# A minibinder against the putative mutator protein MutT4

## The starting design

The starting design is a 72-residue minibinder with three helices. Its N-terminal loop and first helix lie along one stretch of the target, the putative mutator protein MutT4 from Actinomycetes, while its second and third helices cover a target helix and the neighbouring loops.

Target sequence: MTEYAAEPLAADSRGNLLVSFTPGREDSPPRDAPVPVALAALWHEGCVLMVHDRYRASWELPGGGIEPGESARETAVRELFEESGQVPDGVLRFVGHAGFVLASDQRREYGALFAGDARTRRDFEPNDEISAICWWDLRSPLPGRVALLDVHLARLSRESVPRPAGHPLT

Starting binder sequence: EEPENGRGLTLEEREARNERIRTNPRARLKAELRRLIARLQDAVLAYAGEHGEPPDEAVEAFREMYEAVKEL

Modelled complex:
């Protein structure tokens, strides 16, 4: 979807909104607001990888803030591995840019969404940021808070399965 | 009420981290090294995607490299 919707695509319990999702090219980020974060949706046998953030006490997609000098792809690769110990089969594919409006100050920002498929599920050792990981079927209840905007992005990433047009993975 | 910050770091935390990276040479070196490890990961995973799953030794090496950067 290349246009903003008249209604938000998703909302969470705190009033944050997902207001747009733009597939497209990784090298053509939107320019009307910052892209300060990157996210990775990693799939295995119909389940998406979620990580439990200790600070926010919520289940989220792997991801984090883009550091100075880092690309969104480098961030997604790094955060996926640091937060979960998981690696994709091949490289992550770029899915699109998610547009957010944050409830706290109505600030607009984007997240760059990447996706991939894992060949195996690897062991995870909890750390000071991430208390647990889960391969989630998007149906079963998760204990505690779940980042609802991330859930919507996970569903969008499933729809990004490689196209027959033969575009290269990037 | 719990803080409302969206994903990851708050805006204030993100700005503080970024300023630290810009102004502290050790923090900048660590960030640069993490970036280069991520690029190496991506190259190794691209090869493995064409030729099978990466060996466990390569994945363990990624872990060791990130840990080494933490210790700088």
């Amino acid at each position: 979807m290349t246009e903003y919707a008249a209604e938000p695509l998703a909302a969470d319990s705190r009033g944050n909104l997902l207001v747009s999702f733009t597939p497209g090219r990784e090298d053509s980020p939107p320019r009307d607001a910052p892209v300060p974060v990157a996210l990775a949706a990693l799939w295995h046998e119909g389940c998406v990888l979620m990580v439990h953030d200790r600070y926010r006490a919520s289940w989220e997609l792997p991801g984090g803030g883009i550091e100075p000098g880092e690309s969104a792809r480098e961030t997604a690769v790094r955060e996926l591995f640091e937060e979960s110990g998981q690696v994709p089969d091949g490289v992550l594919r770029f899915v699109g840019h998610a547009g957010f409006v944050l409830a706290s100050d109505q600030r607009r920002e984007y997240g760059a969404l990447f996706a991939g498929d894992a060949r195996t599920r690897r062991d995870f050792e909890p750390n000071d940021e991430i208390s647990a990981i889960c391969w989630w079927d998007l149906r079963s209840p998760l204990p505690g808070r779940v980042a609802l905007l991330d859930v919507h992005l996970a569903r969008l990433s499933r729809e990004s399965v490689p196209r027959p047009a033969g575009h290269p993975l990037t | 009420e719990e803080p409302e910050n969206g994903r990851g770091l708050t805006l204030e935390e993100r700005e503080a981290r970024n300023e630290r990276i810009r102004t502290n040479p050790r923090a900048r070196l660590k960030a640069e090294l993490r970036r280069l490890i991520a690029r190496l990961q991506d190259a190794v995973l691209a090869y493995a995607g064409e030729h099978g799953e990466p060996p466990d030794e390569a994945v363990e090496a990624f872990r060791e490299m990130y840990e080494a950067v933490k210790e700088l």

All structures and binding effects here are a model's plausible estimates, not measurements. Each mutant is built on and compared with the running best, initially the starting design. Changes always refer to binder residues.

## Nonpolar contacts of the helices

The first mutant is Ile21→Ala + Phe62→Leu. Ile21, in helix 1, rests against target Glu67 and Pro68, and Phe62, in helix 3, against target Phe81. Predicted affinity stands far below that of the running best. The model finds no reliable placement for the binder. Both changes shrink a nonpolar contact, and either could be responsible.

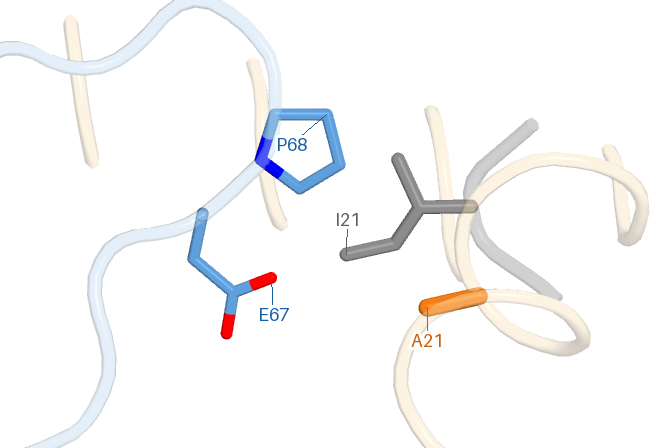
Ile21→Ala beside target Glu67 and Pro68, with the old side chain gray, the new one orange and target residues blue. These views use one predicted model apiece and draw its polar contacts as dashes; a bond that most other predictions lack is treated as absent in the text.

Leu45→Arg replaces a helix 2 residue lying against target Val87 and Pro88. Put simply, the binder is predicted to stick far less tightly. Arginine keeps those neighbours and reaches target Gly90, but its charge probably suits this nonpolar patch poorly.

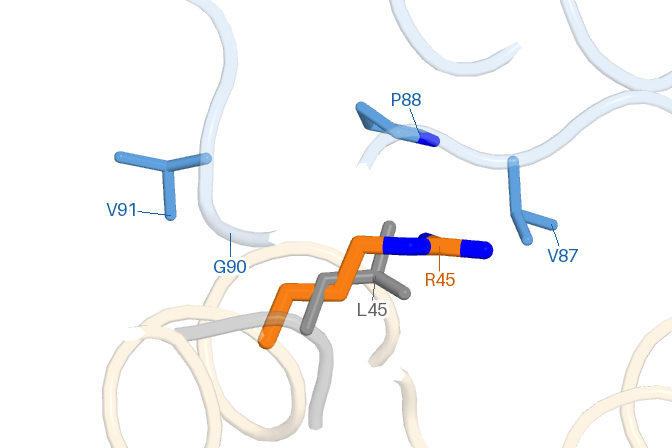
Leu45→Arg among target Val87, Pro88, Gly90 and Val91.

## The N-terminal loop and the helix contacts beyond it

Gly8→Lys adds a side chain where the loop only grazes target Arg56. This mutant roughly matches the running best in predicted binding. Lysine forms a salt bridge with target Glu60 but approaches the positive Arg56, so attraction and repulsion may cancel.

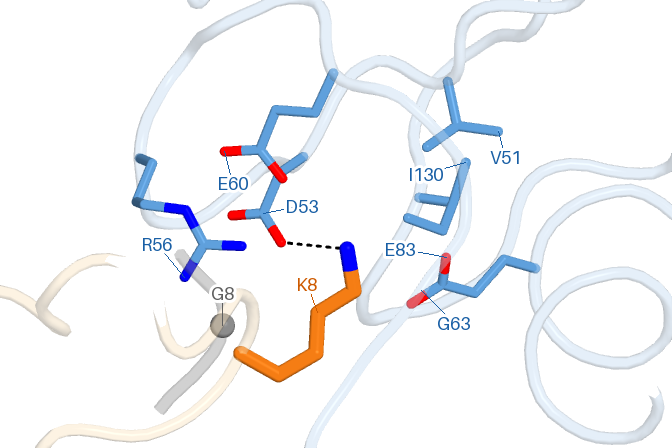
Gly8→Lys near target Arg56 and Glu60.

Glu4→Arg + Arg7→Lys alters the same loop. Glu4 brushes target Arg14 and Ser104, while Arg7 contacts target Leu39 and pairs with Asp150. Modeling suggests that the binder retains its affinity. Lys7 stays against Leu39 and pairs with target Glu60 instead, perhaps a fair exchange, although both new residues sit near the like charge of target Arg56.

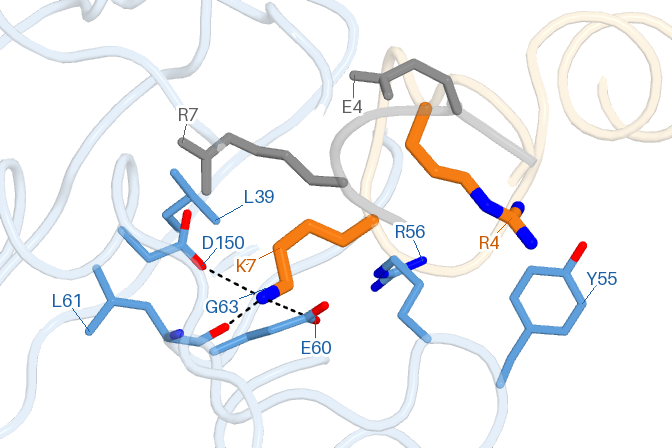
Glu4→Arg + Arg7→Lys near target Leu39, Arg56, Glu60 and Asp150.

Arg7→Trp + Ile21→His replaces that same arginine, along with the isoleucine on target Glu67 and Pro68. The modelled complex seems far more loosely bound. Trp7 meets target Val37 and Phe100 but makes no salt bridge, and His21 retains only Pro68. Losing the charge, the isoleucine's fit, or both could explain the fall.

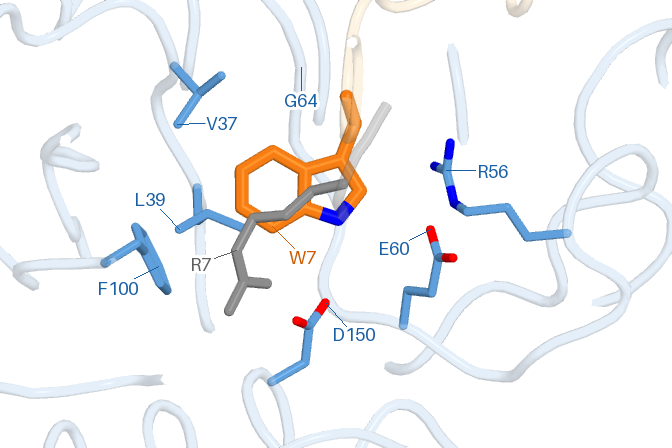
Arg7→Trp near target Val37, Leu39, Phe100 and Asp150.

In Arg17→Asn + Asp56→Tyr, helix 1's Arg17 starts out hydrogen-bonded to the backbone of target Ile66, and helix 3's Asp56 paired with target Arg122. Predicted affinity stands about level with that of the running best. Both interactions disappear, suggesting that neither is essential, though a new hydrogen bond from binder Asn5 to the target backbone may compensate.

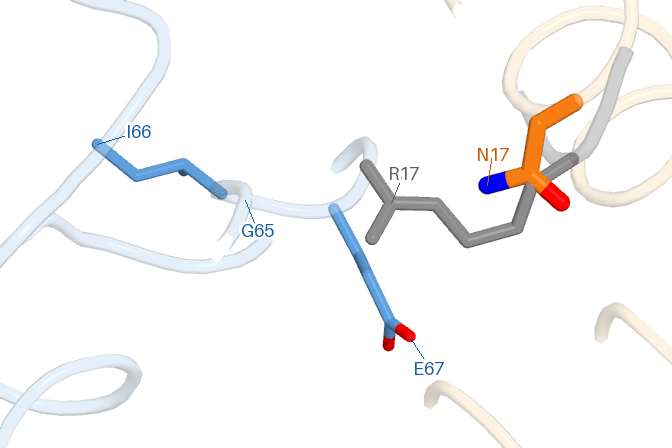
Arg17→Asn near target Gly65, Ile66 and Glu67.

Asn5→Asp + Phe62→Glu changes a loop residue with no lasting target contact and the ring against target Phe81. The binder is expected to stick much less tightly. Asp5 pairs with target Arg56 but sits close to the acidic Asp53, Glu60 and Glu83, while Glu62 lays a charge against Phe81. Either setting looks unfavourable for a carboxylate.

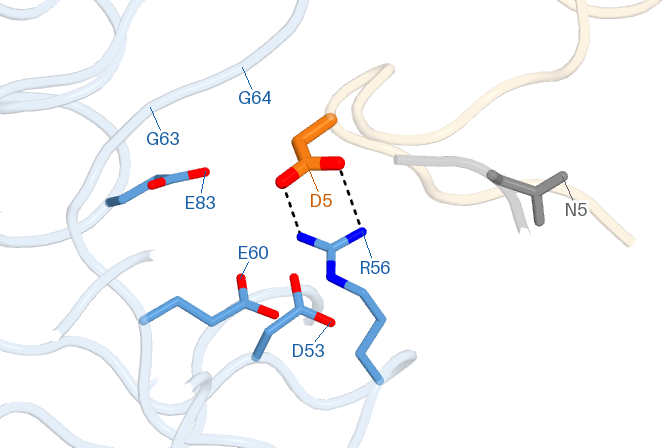
Asn5→Asp among target Asp53, Arg56, Glu60 and Glu83, with the old binder overlaid on the new pose.

Pro3→Gln + Gly8→Asp concerns a proline whose backbone hydrogen-bonds to target Arg14 and the glycine near target Arg56. The mutant performs much like the running best in computed binding. Gln3 loses the hydrogen bond and skims target Tyr55, while Asp8 pairs with Arg56. Position 8 thus appears to tolerate either charge.

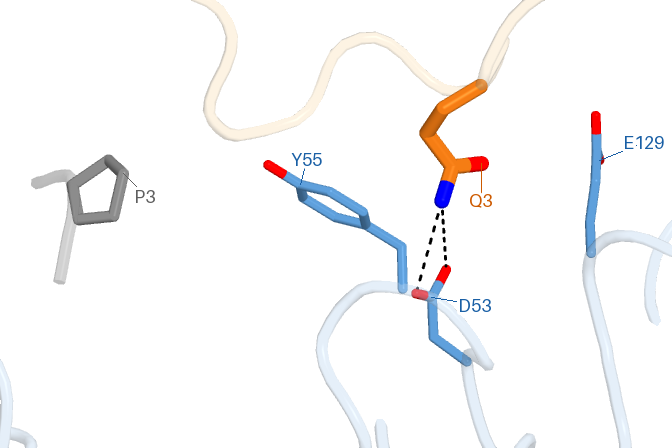
Pro3→Gln near target Tyr55 and Glu129, with the old binder overlaid on the new pose.

Glu4→Pro + Glu53→Leu alters both the N-terminal loop and the loop before helix 3. Glu4 lightly touches target Arg14 and Ser104; Glu53 contacts target Arg119, hydrogen-bonds to Thr120 and pairs with Arg122. Modeling suggests that the binder gains affinity, and this mutant becomes the running best. The pose shifts, Pro4 settles against target Tyr55 and Glu129, and Leu53 makes no lasting contact. Binder Asn5 and Leu9 gain hydrogen bonds to the target. Proline may steady the loop, but this mutant alone cannot apportion credit.

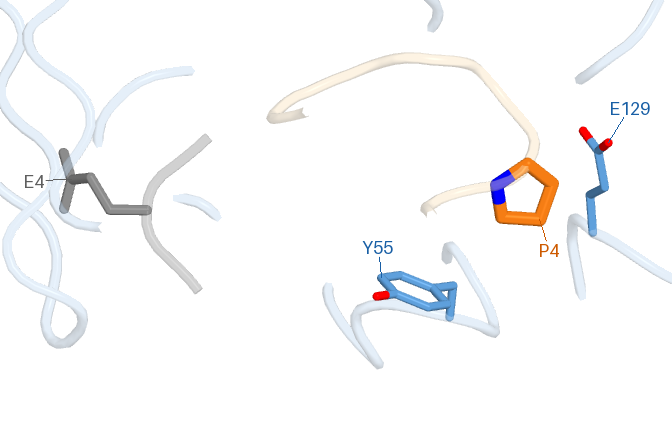
Glu4→Pro beside target Tyr55 and Glu129, with the old binder overlaid on the new pose.

## Helices 2 and 3 and their connecting loop

In the running best, now carrying Pro4 and Leu53, Gln41 of helix 2 touches target Val77 and Val87, and Phe62 touches target Phe81 and Val87. With Gln41→His + Phe62→Ala, the predicted complex seems far looser. His41 keeps its neighbours and adds Phe81, but Ala62 loses contact. Every mutant lacking Phe62 has fared badly, which implicates the ring, although each also carries another change.

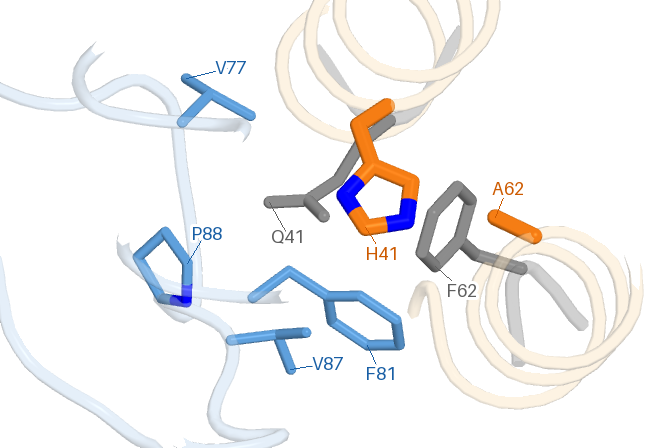
Gln41→His + Phe62→Ala near target Val77, Phe81 and Val87.

Leu53→Glu restores the original residue where leucine has no stable target partner. Predicted affinity is about level with that of the running best, which keeps Leu53. Glutamate recovers its contacts with target Arg119, Thr120 and Arg122, while salt bridges from binder Arg34 and Arg35 lapse. Since this mutant differs from the start only by Pro4, the proline probably accounts for the earlier gain.

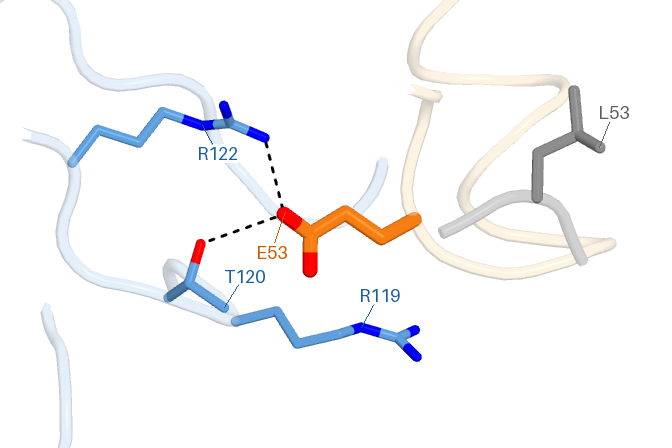
Leu53→Glu near target Arg119, Thr120 and Arg122, with the old binder overlaid on the new pose.

Arg39→Tyr replaces a helix 2 residue that forms a salt bridge with target Glu74. This single change is predicted to make the binder stick less tightly. Tyrosine finds no lasting partner, so the lost charge pair is the likely cause.

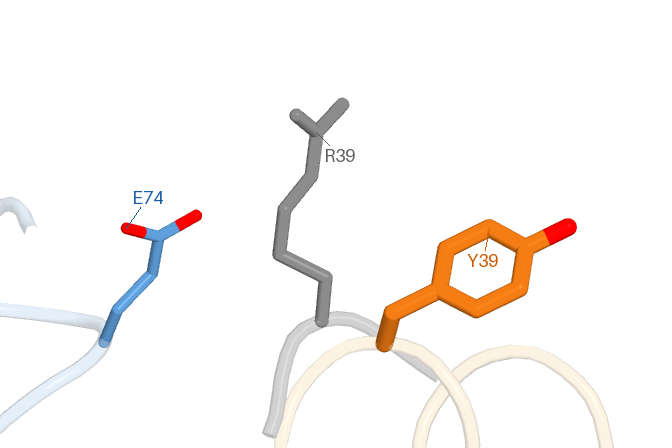
Arg39→Tyr near target Glu74.

Arg35→Tyr + Asp56→Thr touches both helices. Arg35 lies against target Glu70 and pairs with Glu74; Asp56 now engages target Arg119, Thr120 and Arg122. The mutant falls far short of the running best in predicted binding and cannot be placed reliably. Because an earlier mutant tolerated losing Asp56, suspicion falls on Arg35, though the pose has shifted since and threonine may itself be harmful.

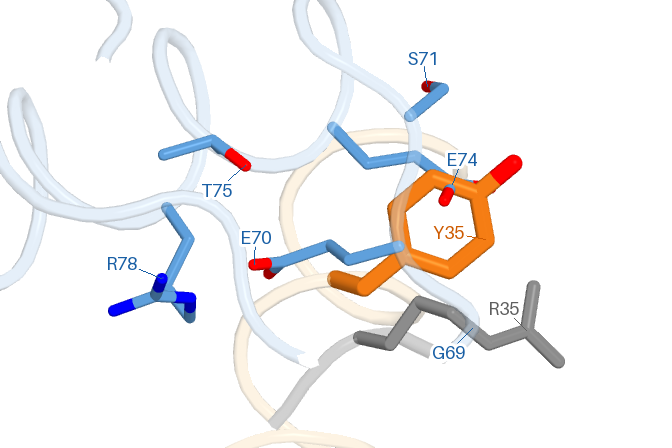
Arg35→Tyr near target Glu70, Glu74 and Arg78, with the mutant overlaid on the earlier design's pose.

Leu53→Glu + Glu60→Ala changes the unengaged leucine and a helix 3 glutamate paired with target Arg122. Modeling suggests that affinity is retained. Ala60 makes no lasting contact, while Glu53 pairs with Arg122, so the acidic partners of this arginine may be interchangeable.

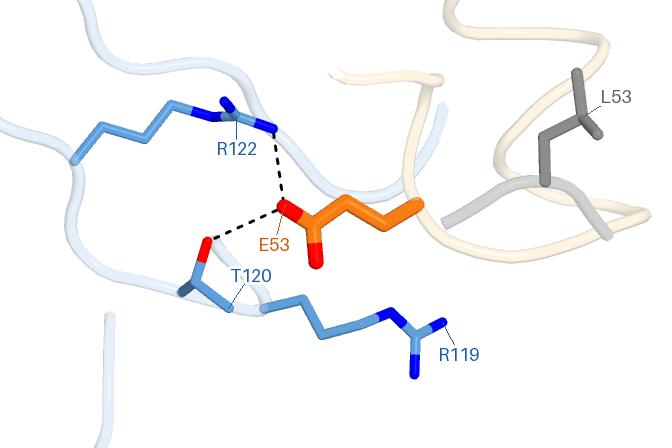
Leu53→Glu beside target Arg119, Thr120 and Arg122, with the old binder overlaid on the new pose.

## Glancing contacts on helices 1 and 2

Leu11→Gln alters a helix 1 residue that only skims target Asp105 and Arg107. The modelled complex seems just as tightly bound. Glutamine rests against Arg107 without a new hydrogen bond, which may explain why little changes.

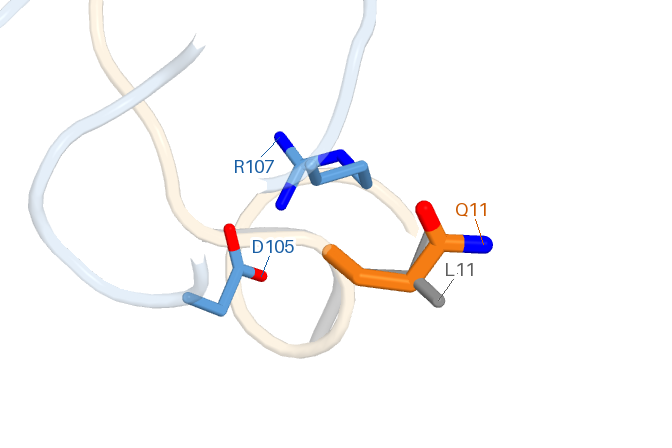
Leu11→Gln near target Asp105 and Arg107.

Asp42→Glu lengthens a helix 2 side chain that just reaches target Arg73, Val77 and Val91. Predicted affinity stands above that of the running best, and the change is kept. Glutamate lies against these residues and forms a salt bridge with Arg73. Its extra methylene probably brings the charge within range while covering the valines.

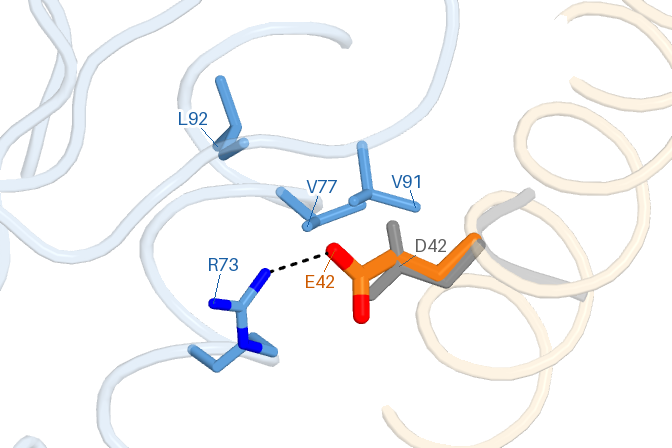
Asp42→Glu among target Arg73, Val77, Val91 and Leu92.

## What the target asks of a binder

The best design overall carries Glu4→Pro + Asp42→Glu + Glu53→Leu. Its interface is modelled with confidence, and it is predicted to bind far better than the start.

Final binder sequence: EEPPNGRGLTLEEREARNERIRTNPRARLKAELRRLIARLQEAVLAYAGEHGLPPDEAVEAFREMYEAVKEL

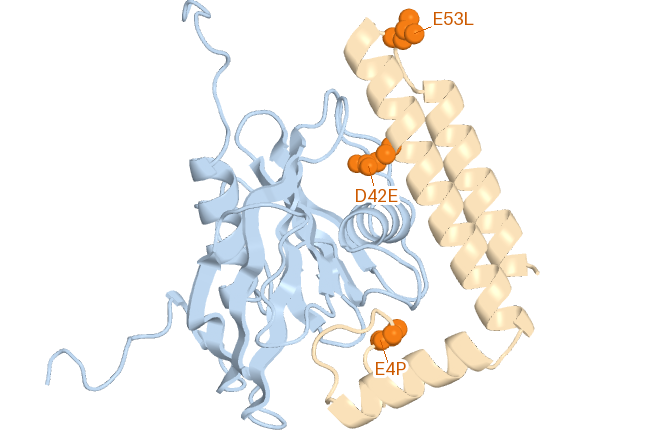
The final complex, with the target pale blue, the binder pale orange and side chains that differ from the start as orange spheres.

The predictions favor a helix 2 that matches the target's surface in both charge and reach: glutamate at 42 for target Arg73, arginine at 39 and probably 35 for target Glu74, and leucine at 45 for target Val87. In the N-terminal loop they favor proline at 4, against target Tyr55. Mutants with paired changes suggest, less firmly, keeping phenylalanine at 62 against target Phe81, isoleucine at 21 against target Pro68, and a positive residue at 7 near target Glu60 and Asp150.

Binder positions 3, 8, 11, 17, 53 and 60 appear tolerant of the changes tried. The predictions argue against placing charge on the nonpolar patches, shrinking Phe62, or trading the arginines facing target Glu74 for tyrosine. An added salt bridge is not enough by itself, particularly around target Arg56, where positive and negative residues sit close together.